# Minibinder design review: molybdopterin synthase sulfur carrier subunit

The target was the molybdopterin synthase sulfur carrier subunit from Alphaproteobacteria.

Target sequence: MTIMKVSYFSWLRLKTGTAAEEIQLPEDCRTLSELVTHLTGRHPALGEIADARGAMRFTVNRRYVEGTHVLSATDEVGLFPPVTGG

Starting binder sequence: SYEELQEALDELYRLVDVATDDEIDRVLDRLHAMYKSGHSFDELEEANRKAIAVLRARKAAREAARNQ

Predicted complex (target, then binder):
Amino acid sequence: MTIMKVSYFSWLRLKTGTAAEEIQLPEDCRTLSELVTHLTGRHPALGEIADARGAMRFTVNRRYVEGTHVLSATDEVGLFPPVTGG
Amino acid sequence: SYEELQEALDELYRLVDVATDDEIDRVLDRLHAMYKSGHSFDELEEANRKAIAVLRARKAAREAARNQ
């Protein structure tokens, strides 16, 4: 079983109702940007952030990365919203 | 400016390999609360810089203790 951990930092956890969750990376989801779109389906409140995607920041396996980063199914992903949001 | 604050925050995000999620999240929560209470972008940049210095000092102290 392949498990990806997604952590929601700062005020994102108020939008999702959790600080972290474990998911299975969808097969059609290759990049962080695509993952954010998928996560908006799980947590519709994230939709406002998806529209301002350039302001969101990301880590994968505790490394700072761009939204174009290609994901592996067991990656640990950190999502960081803009400080000016929420 | 907002863009300058975001560039400064990029340095904070690079610390995820040396700080815990709780430490990073606490810094971000404080910065968000400062924004919501009307602090300027310059004040947020200052607070971010101070937080980064603390996290880096803690990393250096842990590494120094390991070498002792």

All structures and changes in binding described here were computed, not measured.

## Helix 1 and target R57, R62 and Y64

The first variant, Q6D in binder helix 1, left predicted binding about the same. Q6 had only grazed target R57, whereas the negatively charged aspartate formed a salt bridge and a backbone hydrogen bond with it. Binder I24 lost its contact with target F9, which may have offset any benefit. The starting design remained the baseline, the best design so far and the parent of the next variant.

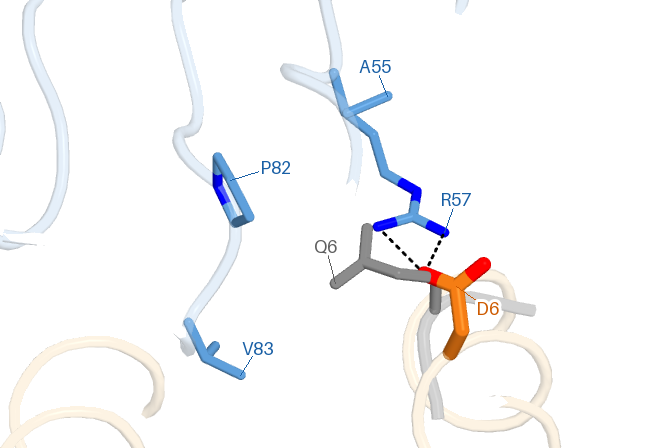
Q6D near target R57, P82 and V83, with the old side chain in gray, the new one in orange and target residues in blue. Dashes in these pictures mark polar contacts in a single prediction; the discussion ignores those that don't recur across predictions.

D10I, one turn along the helix, gave a predicted gain and became the baseline. The aspartate had formed a salt bridge with target R57, and had both touched and hydrogen-bonded to target Y64. Isoleucine kept only the packing against Y64, while binder D17 came into contact with target R62. A nonpolar neighbor may suit the tyrosine ring better than a carboxylate, which is costly to remove from water.

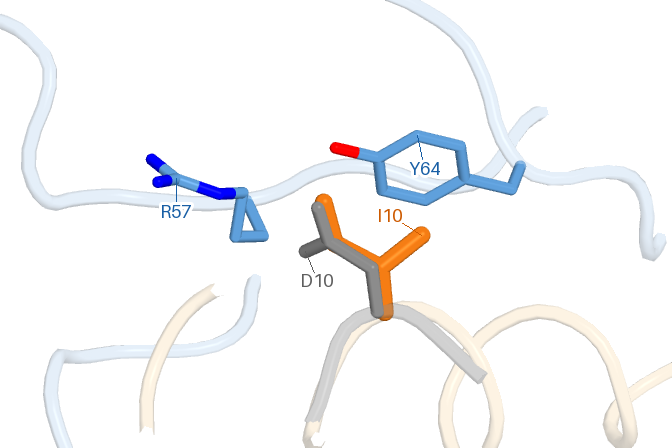
D10I beside target R57 and Y64.

V16I, also in helix 1, made no appreciable difference to predicted binding and was not kept. Like valine, isoleucine lay against target T59 and R62 and made a backbone hydrogen bond to R62. It exchanged target F80 for F9, while binder L28 lost its own F9 contact, suggesting that packing was merely redistributed.

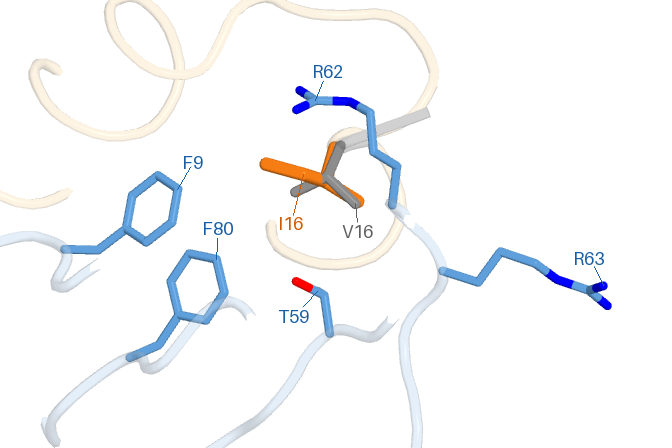
V16I among target F9, T59, R62 and F80.

## Helix 2, the preceding loop and neighboring helices

With H32Q in helix 2, predicted binding was weaker, and the baseline stood. Histidine had rested against target W11 and hydrogen-bonded to the backbone of target G85. Glutamine preserved both interactions, adding a hydrogen bond to W11 and contact with target V83. Elsewhere, binder I24 and D29 gained contacts, but binder D25 and L28 both lost target F9. Those losses, or the absence of a ring beside W11, may have outweighed the additions.

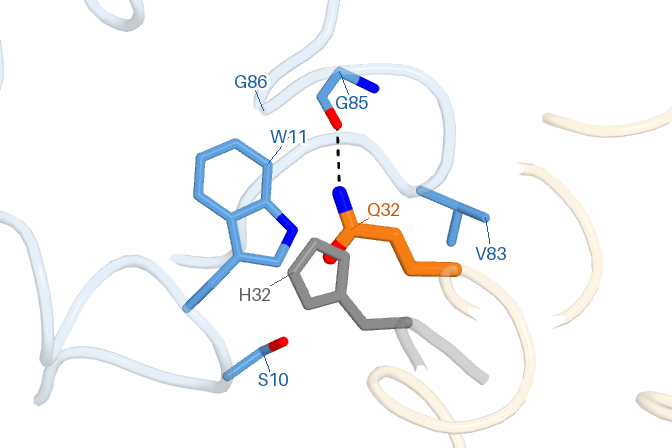
H32Q with target W11, V83 and G85.

R14V/L28H/H32L brought a large predicted loss and was dropped. In the baseline, binder R14 had lain against target Y64, binder L28 against target F9, S10 and F80, and binder H32 against target W11. The variant could not be placed reliably on the target. A polar histidine between two phenylalanines was a plausible liability, but the effects of the three replacements could not be separated.

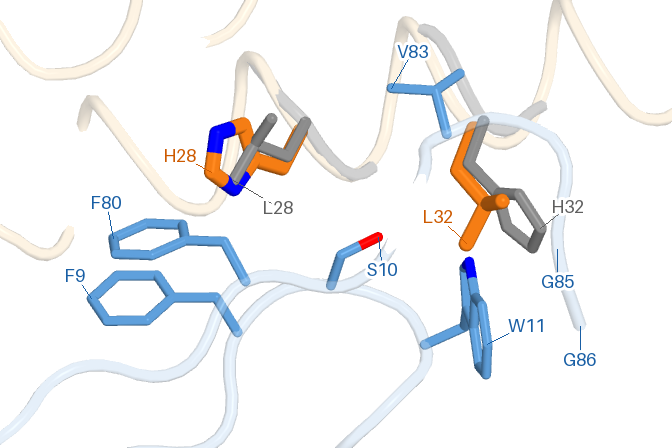
L28H and H32L overlaid on the earlier design's pose, near target F9, W11 and F80.

A19Q, in the loop between helices 1 and 2, was computed to be strongly unfavorable. Alanine had made a backbone hydrogen bond to target R62, and no dependable bound arrangement emerged with glutamine. Such a bond need not depend on the side chain, so the contacts did not explain the loss, although the loop may have little room for a longer residue. A19 stayed.

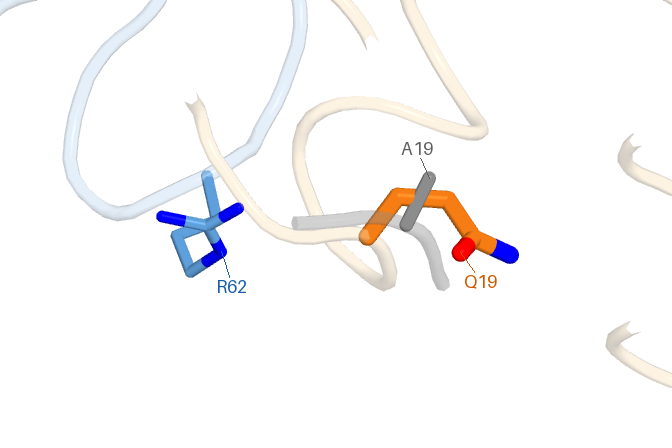
A19Q superimposed on the earlier design's pose beside target R62.

Y2Q/D25M made predicted binding much weaker and was also discarded. Binder Y2, near the start of helix 1, had touched target T84. Binder D25 in helix 2 had contacted target F9, hydrogen-bonded to the backbone of target S10 and paired with the charge of target R13. Methionine is poorly suited to those polar roles, but the variant's placement was uncertain, and removing the tyrosine could also have mattered.

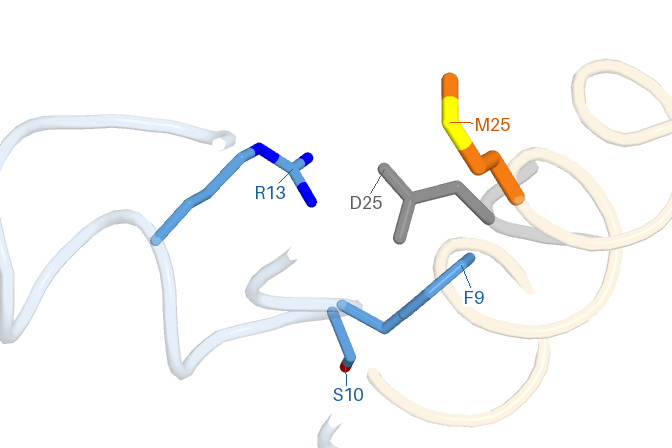
D25M laid onto the earlier design's pose, with target F9, S10 and R13.

## The surface from target F9 and R62 to R57

V16L was essentially neutral for predicted binding, so valine stayed. Leucine kept the contacts with target T59 and R62, including the backbone hydrogen bond, and traded target F80 for F9, as isoleucine had. Binder D17 lost its contact with R62. Position 16 appeared to accept any of these branched aliphatic side chains, with no reward for extra size.

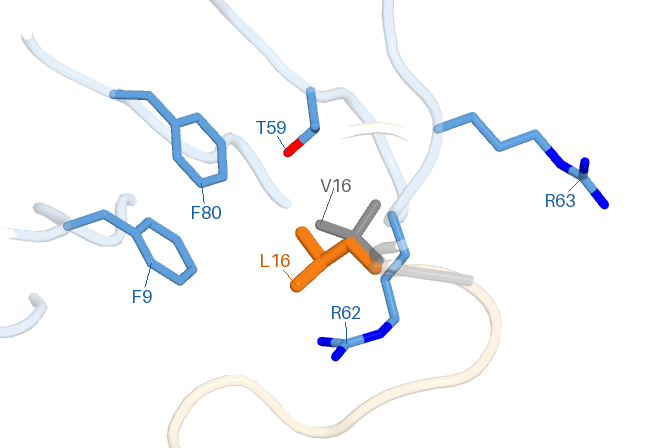
V16L among target F9, T59, R62 and F80.

I10Y/D21S/F41N, with one replacement in each helix, produced a large predicted loss and was set aside. Binder Y10 still met target Y64. Binder S21 kept contact with target F9 but lacked the aspartate's salt bridge to target R62. Binder N41 gave up the phenylalanine's contact with target T84, which binder Y2 also lost, and binder I24 and L28 no longer engaged F9. Despite a new hydrogen bond from binder D29 to target S10, the interface seemed to loosen in several places, with no single replacement clearly responsible.

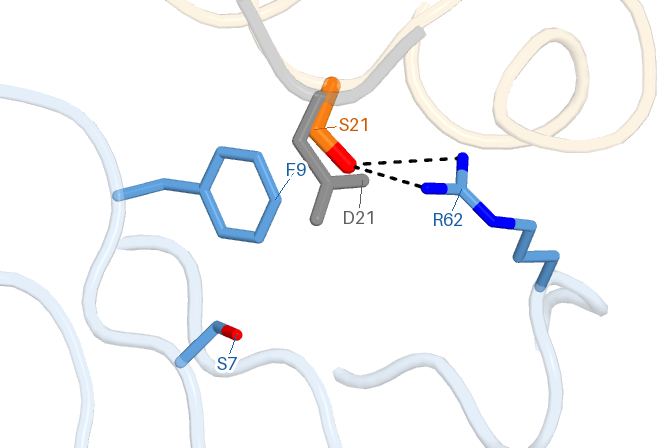
D21S near target S7, F9 and R62.

Q6D/E63D made predicted binding stronger, and both replacements entered the baseline. Binder D6 again turned a marginal contact with target R57 into a salt bridge, while position 63 in helix 3 had no stable target contact before or after. Binder D17 packed less closely against target R62. Q6D alone had been neutral when binder D10 still paired with R57, so the new charge may have become useful once D10I removed that pairing. A contribution from E63D could not be excluded.

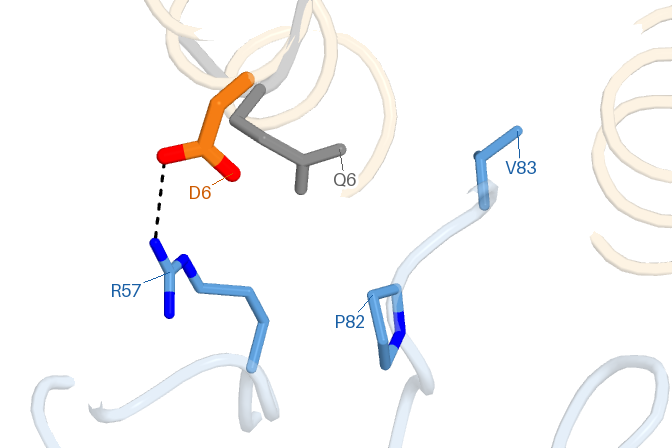
Q6D with target R57, P82 and V83.

## The aromatic patch at target Y64, F80 and F9

L28N, in the middle of helix 2, led to a large predicted loss, and leucine was retained. In this baseline it had packed against target S10 and F80, whereas the asparagine variant had no trustworthy position on the target. An amide of roughly similar size was probably too polar to replace a hydrocarbon beside the F80 ring.

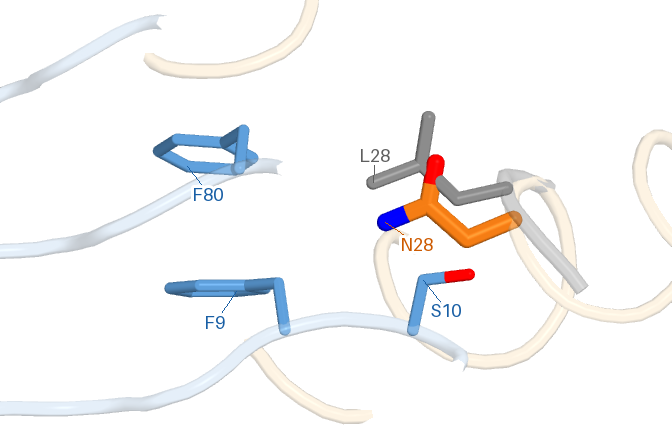
L28N overlaid on the earlier design's pose, near target F9, S10 and F80.

I10M/Y13F/L44F was computed to be unfavorable and was not carried forward. Binder M10 remained against target Y64, and binder F13 kept the tyrosine's contacts with target R57, Y64 and F80 while adding T59. In helix 3, F44 lacked the leucine's faint contact with target V83. Binder R14, V16 and F41 lost target Y64, T59 and T84, respectively. These individually conservative replacements may together have disturbed their neighbors' fit.

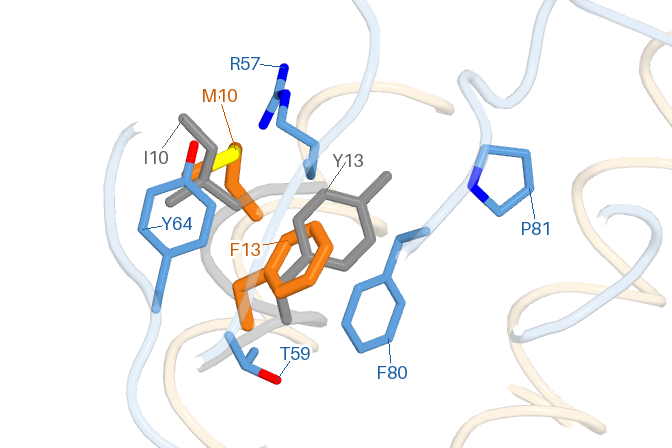
Y13F and I10M among target R57, T59, Y64 and F80.

With I24Y in helix 2, predicted binding was far weaker, leaving the baseline unchanged. Isoleucine had sat against target F9, and the tyrosine variant yielded no reliable complex. Although aromatic rings often pack well together, this site may have lacked space for another ring and its hydroxyl.

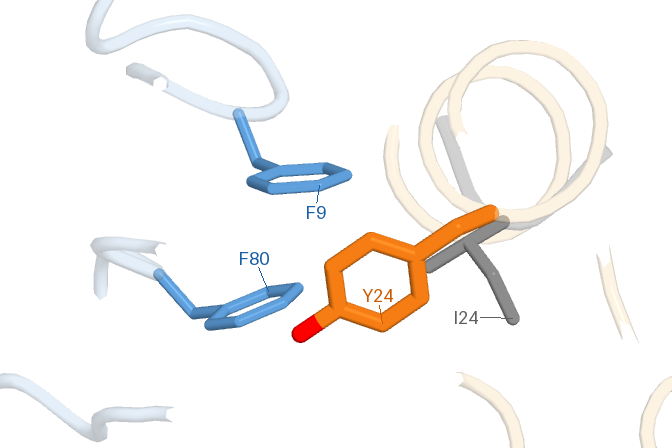
I24Y superimposed on the earlier design's pose, beside target F9 and F80.

## Helix 2 against target W11 and the C-terminal tail

H32Q, now made on the baseline carrying Q6D/E63D, was computed to be strongly unfavorable and was again dropped. Histidine had still bridged target W11 and the backbone of target G85, but this time the glutamine variant could not be positioned with confidence. The direction matched the earlier result, and the contacts offered no reason for the larger effect.

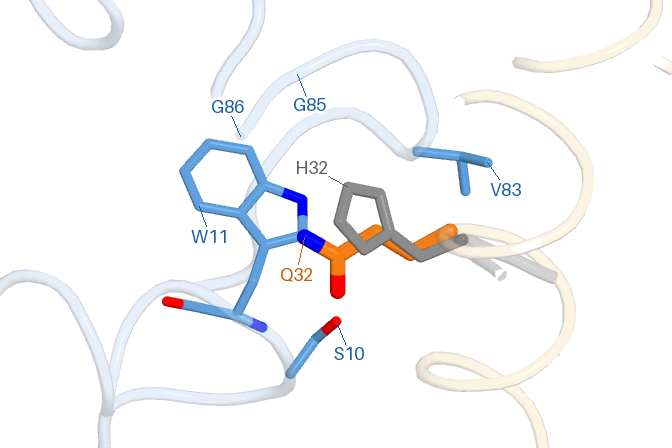
H32Q laid onto the earlier design's pose, with target W11, V83 and G85.

H32Y gave a predicted loss, so histidine stayed. Tyrosine maintained the packing against target W11 but lost the hydrogen bond to the backbone of target G85. Glutamine had earlier supplied that bond without a ring, and tyrosine now supplied a ring without the bond. Histidine may suit the site because it offers both in a compact side chain.

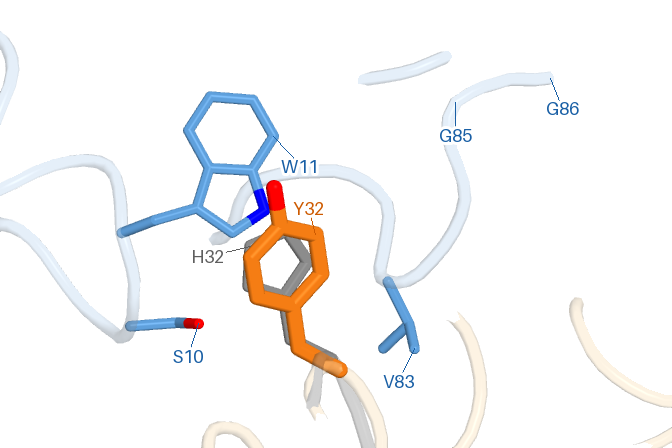
H32Y near target W11, V83 and G85.

L28Y made predicted binding much weaker and was rejected. Tyrosine retained the leucine's contacts with target S10 and F80, reached target P81, P82 and V83, and hydrogen-bonded to the backbones of P81 and V83. These added contacts did not account for the outcome. Crowding or burial of the hydroxyl may have cost more than they returned.

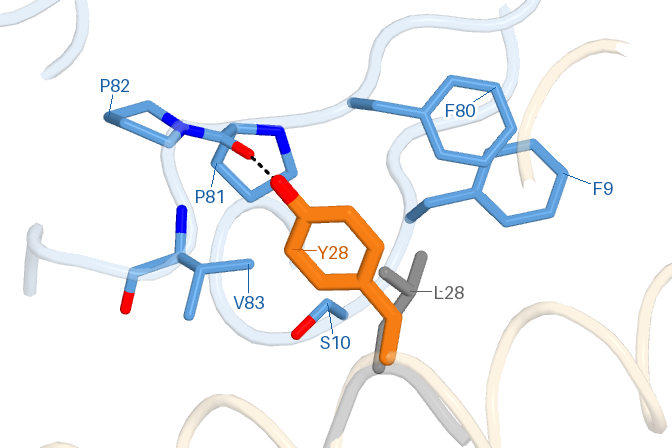
L28Y among target S10, F80, P81, P82 and V83.

## Around target R62, R13 and R57

D17A, at the end of helix 1, was computed to be favorable and joined the baseline. Aspartate had only brushed target R62, whereas alanine formed a hydrogen bond with it from backbone to backbone. A small side chain with a strong helical preference may have let the main chain settle closer to the target.

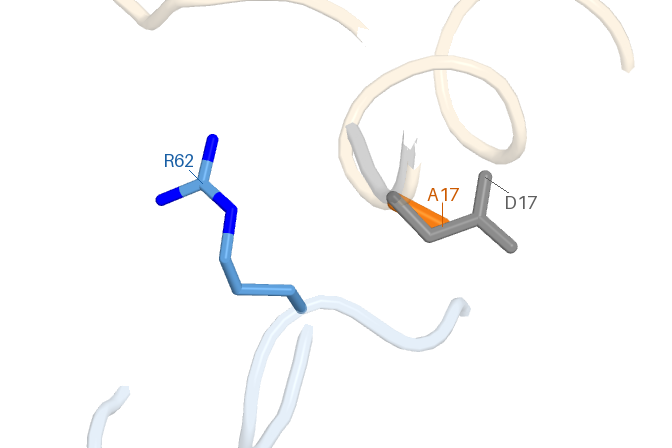
D17A beside target R62.

D25N/L44I/E45A brought a predicted gain, and all three replacements were kept. Binder N25 preserved the contact with target F9 and the hydrogen bond to the backbone of target S10, and packed against target R13 in place of the salt bridge. In helix 3, I44 lacked the leucine's slight contact with target V83, and position 45 had no lasting target contact as either residue. The charge at position 25 thus appeared dispensable, although the gain could not be assigned to any one replacement.

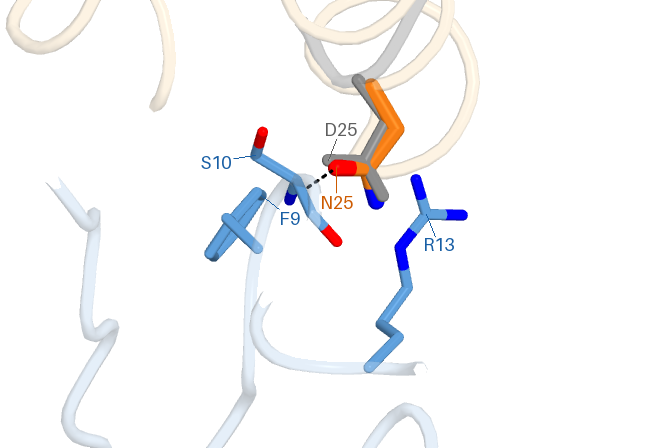
D25N with target F9, S10 and R13.

After Y13E in helix 1, predicted binding was far weaker, and tyrosine remained. Its ring had spanned target R57, Y64 and F80, and no credible bound arrangement was found with glutamate. A carboxylate could in principle pair with R57, but it probably could not replace a broad ring against two aromatic residues.

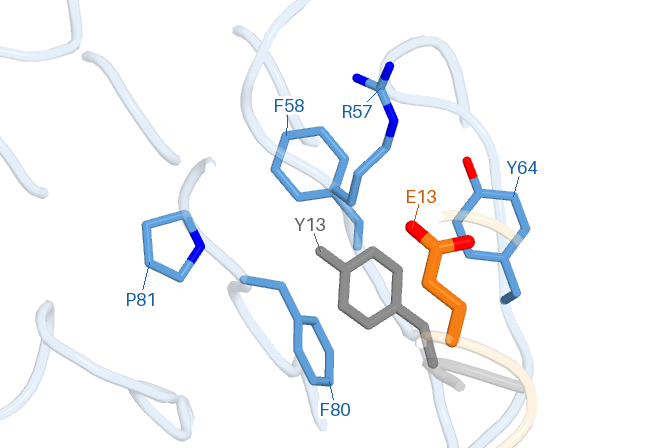
Y13E overlaid on the earlier design's pose, near target R57, Y64 and F80.

## The whole interface

The best design carried Q6D/D10I/D17A/D25N/L44I/E45A/E63D, and its predicted binding was far stronger than that of the starting design, with a confidently modelled interface.

Final binder sequence: SYEELDEALIELYRLVAVATDDEINRVLDRLHAMYKSGHSFDEIAEANRKAIAVLRARKAARDAARNQ

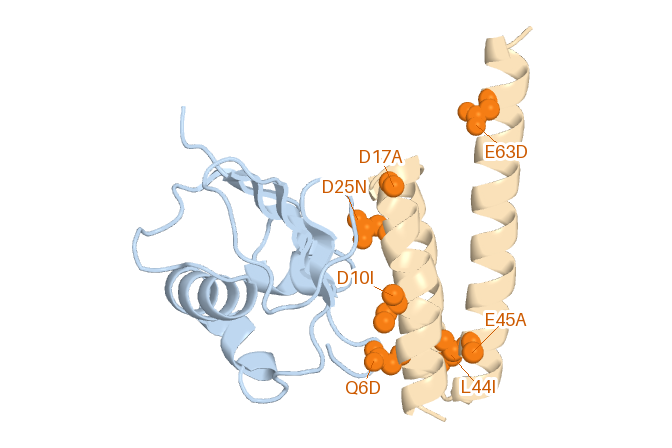
The final complex, with the target in pale blue, the binder in pale orange and side chains that differ from the start as orange spheres.

The predictions favored a closely fitted, largely nonpolar center over target F9, Y64 and F80. On the binder, that meant isoleucine at 10, an aromatic ring at 13, a branched aliphatic residue at 16, isoleucine at 24 and leucine at 28. Histidine was preferred at 32, where it met both target W11 and the backbone of G85. Binder Y2, L9, Y35 and F41 covered target V83 and T84, although none was tested alone.

Around that center, the favored design paired binder D6, D21 and D29 with target R57, R62 and R13, respectively. It had small residues at 17 and 19 near target R62, and a short polar side chain at 25 that could hydrogen-bond to the backbone of target S10. The predictions argued against a negative charge at binder position 13, a long side chain at 19, tyrosine at 24, polar or bulkier residues at 28, and glutamine or tyrosine at 32. Extra contacts alone were a poor guide, and predicted gains came with replacements around the edge that left the central packing intact.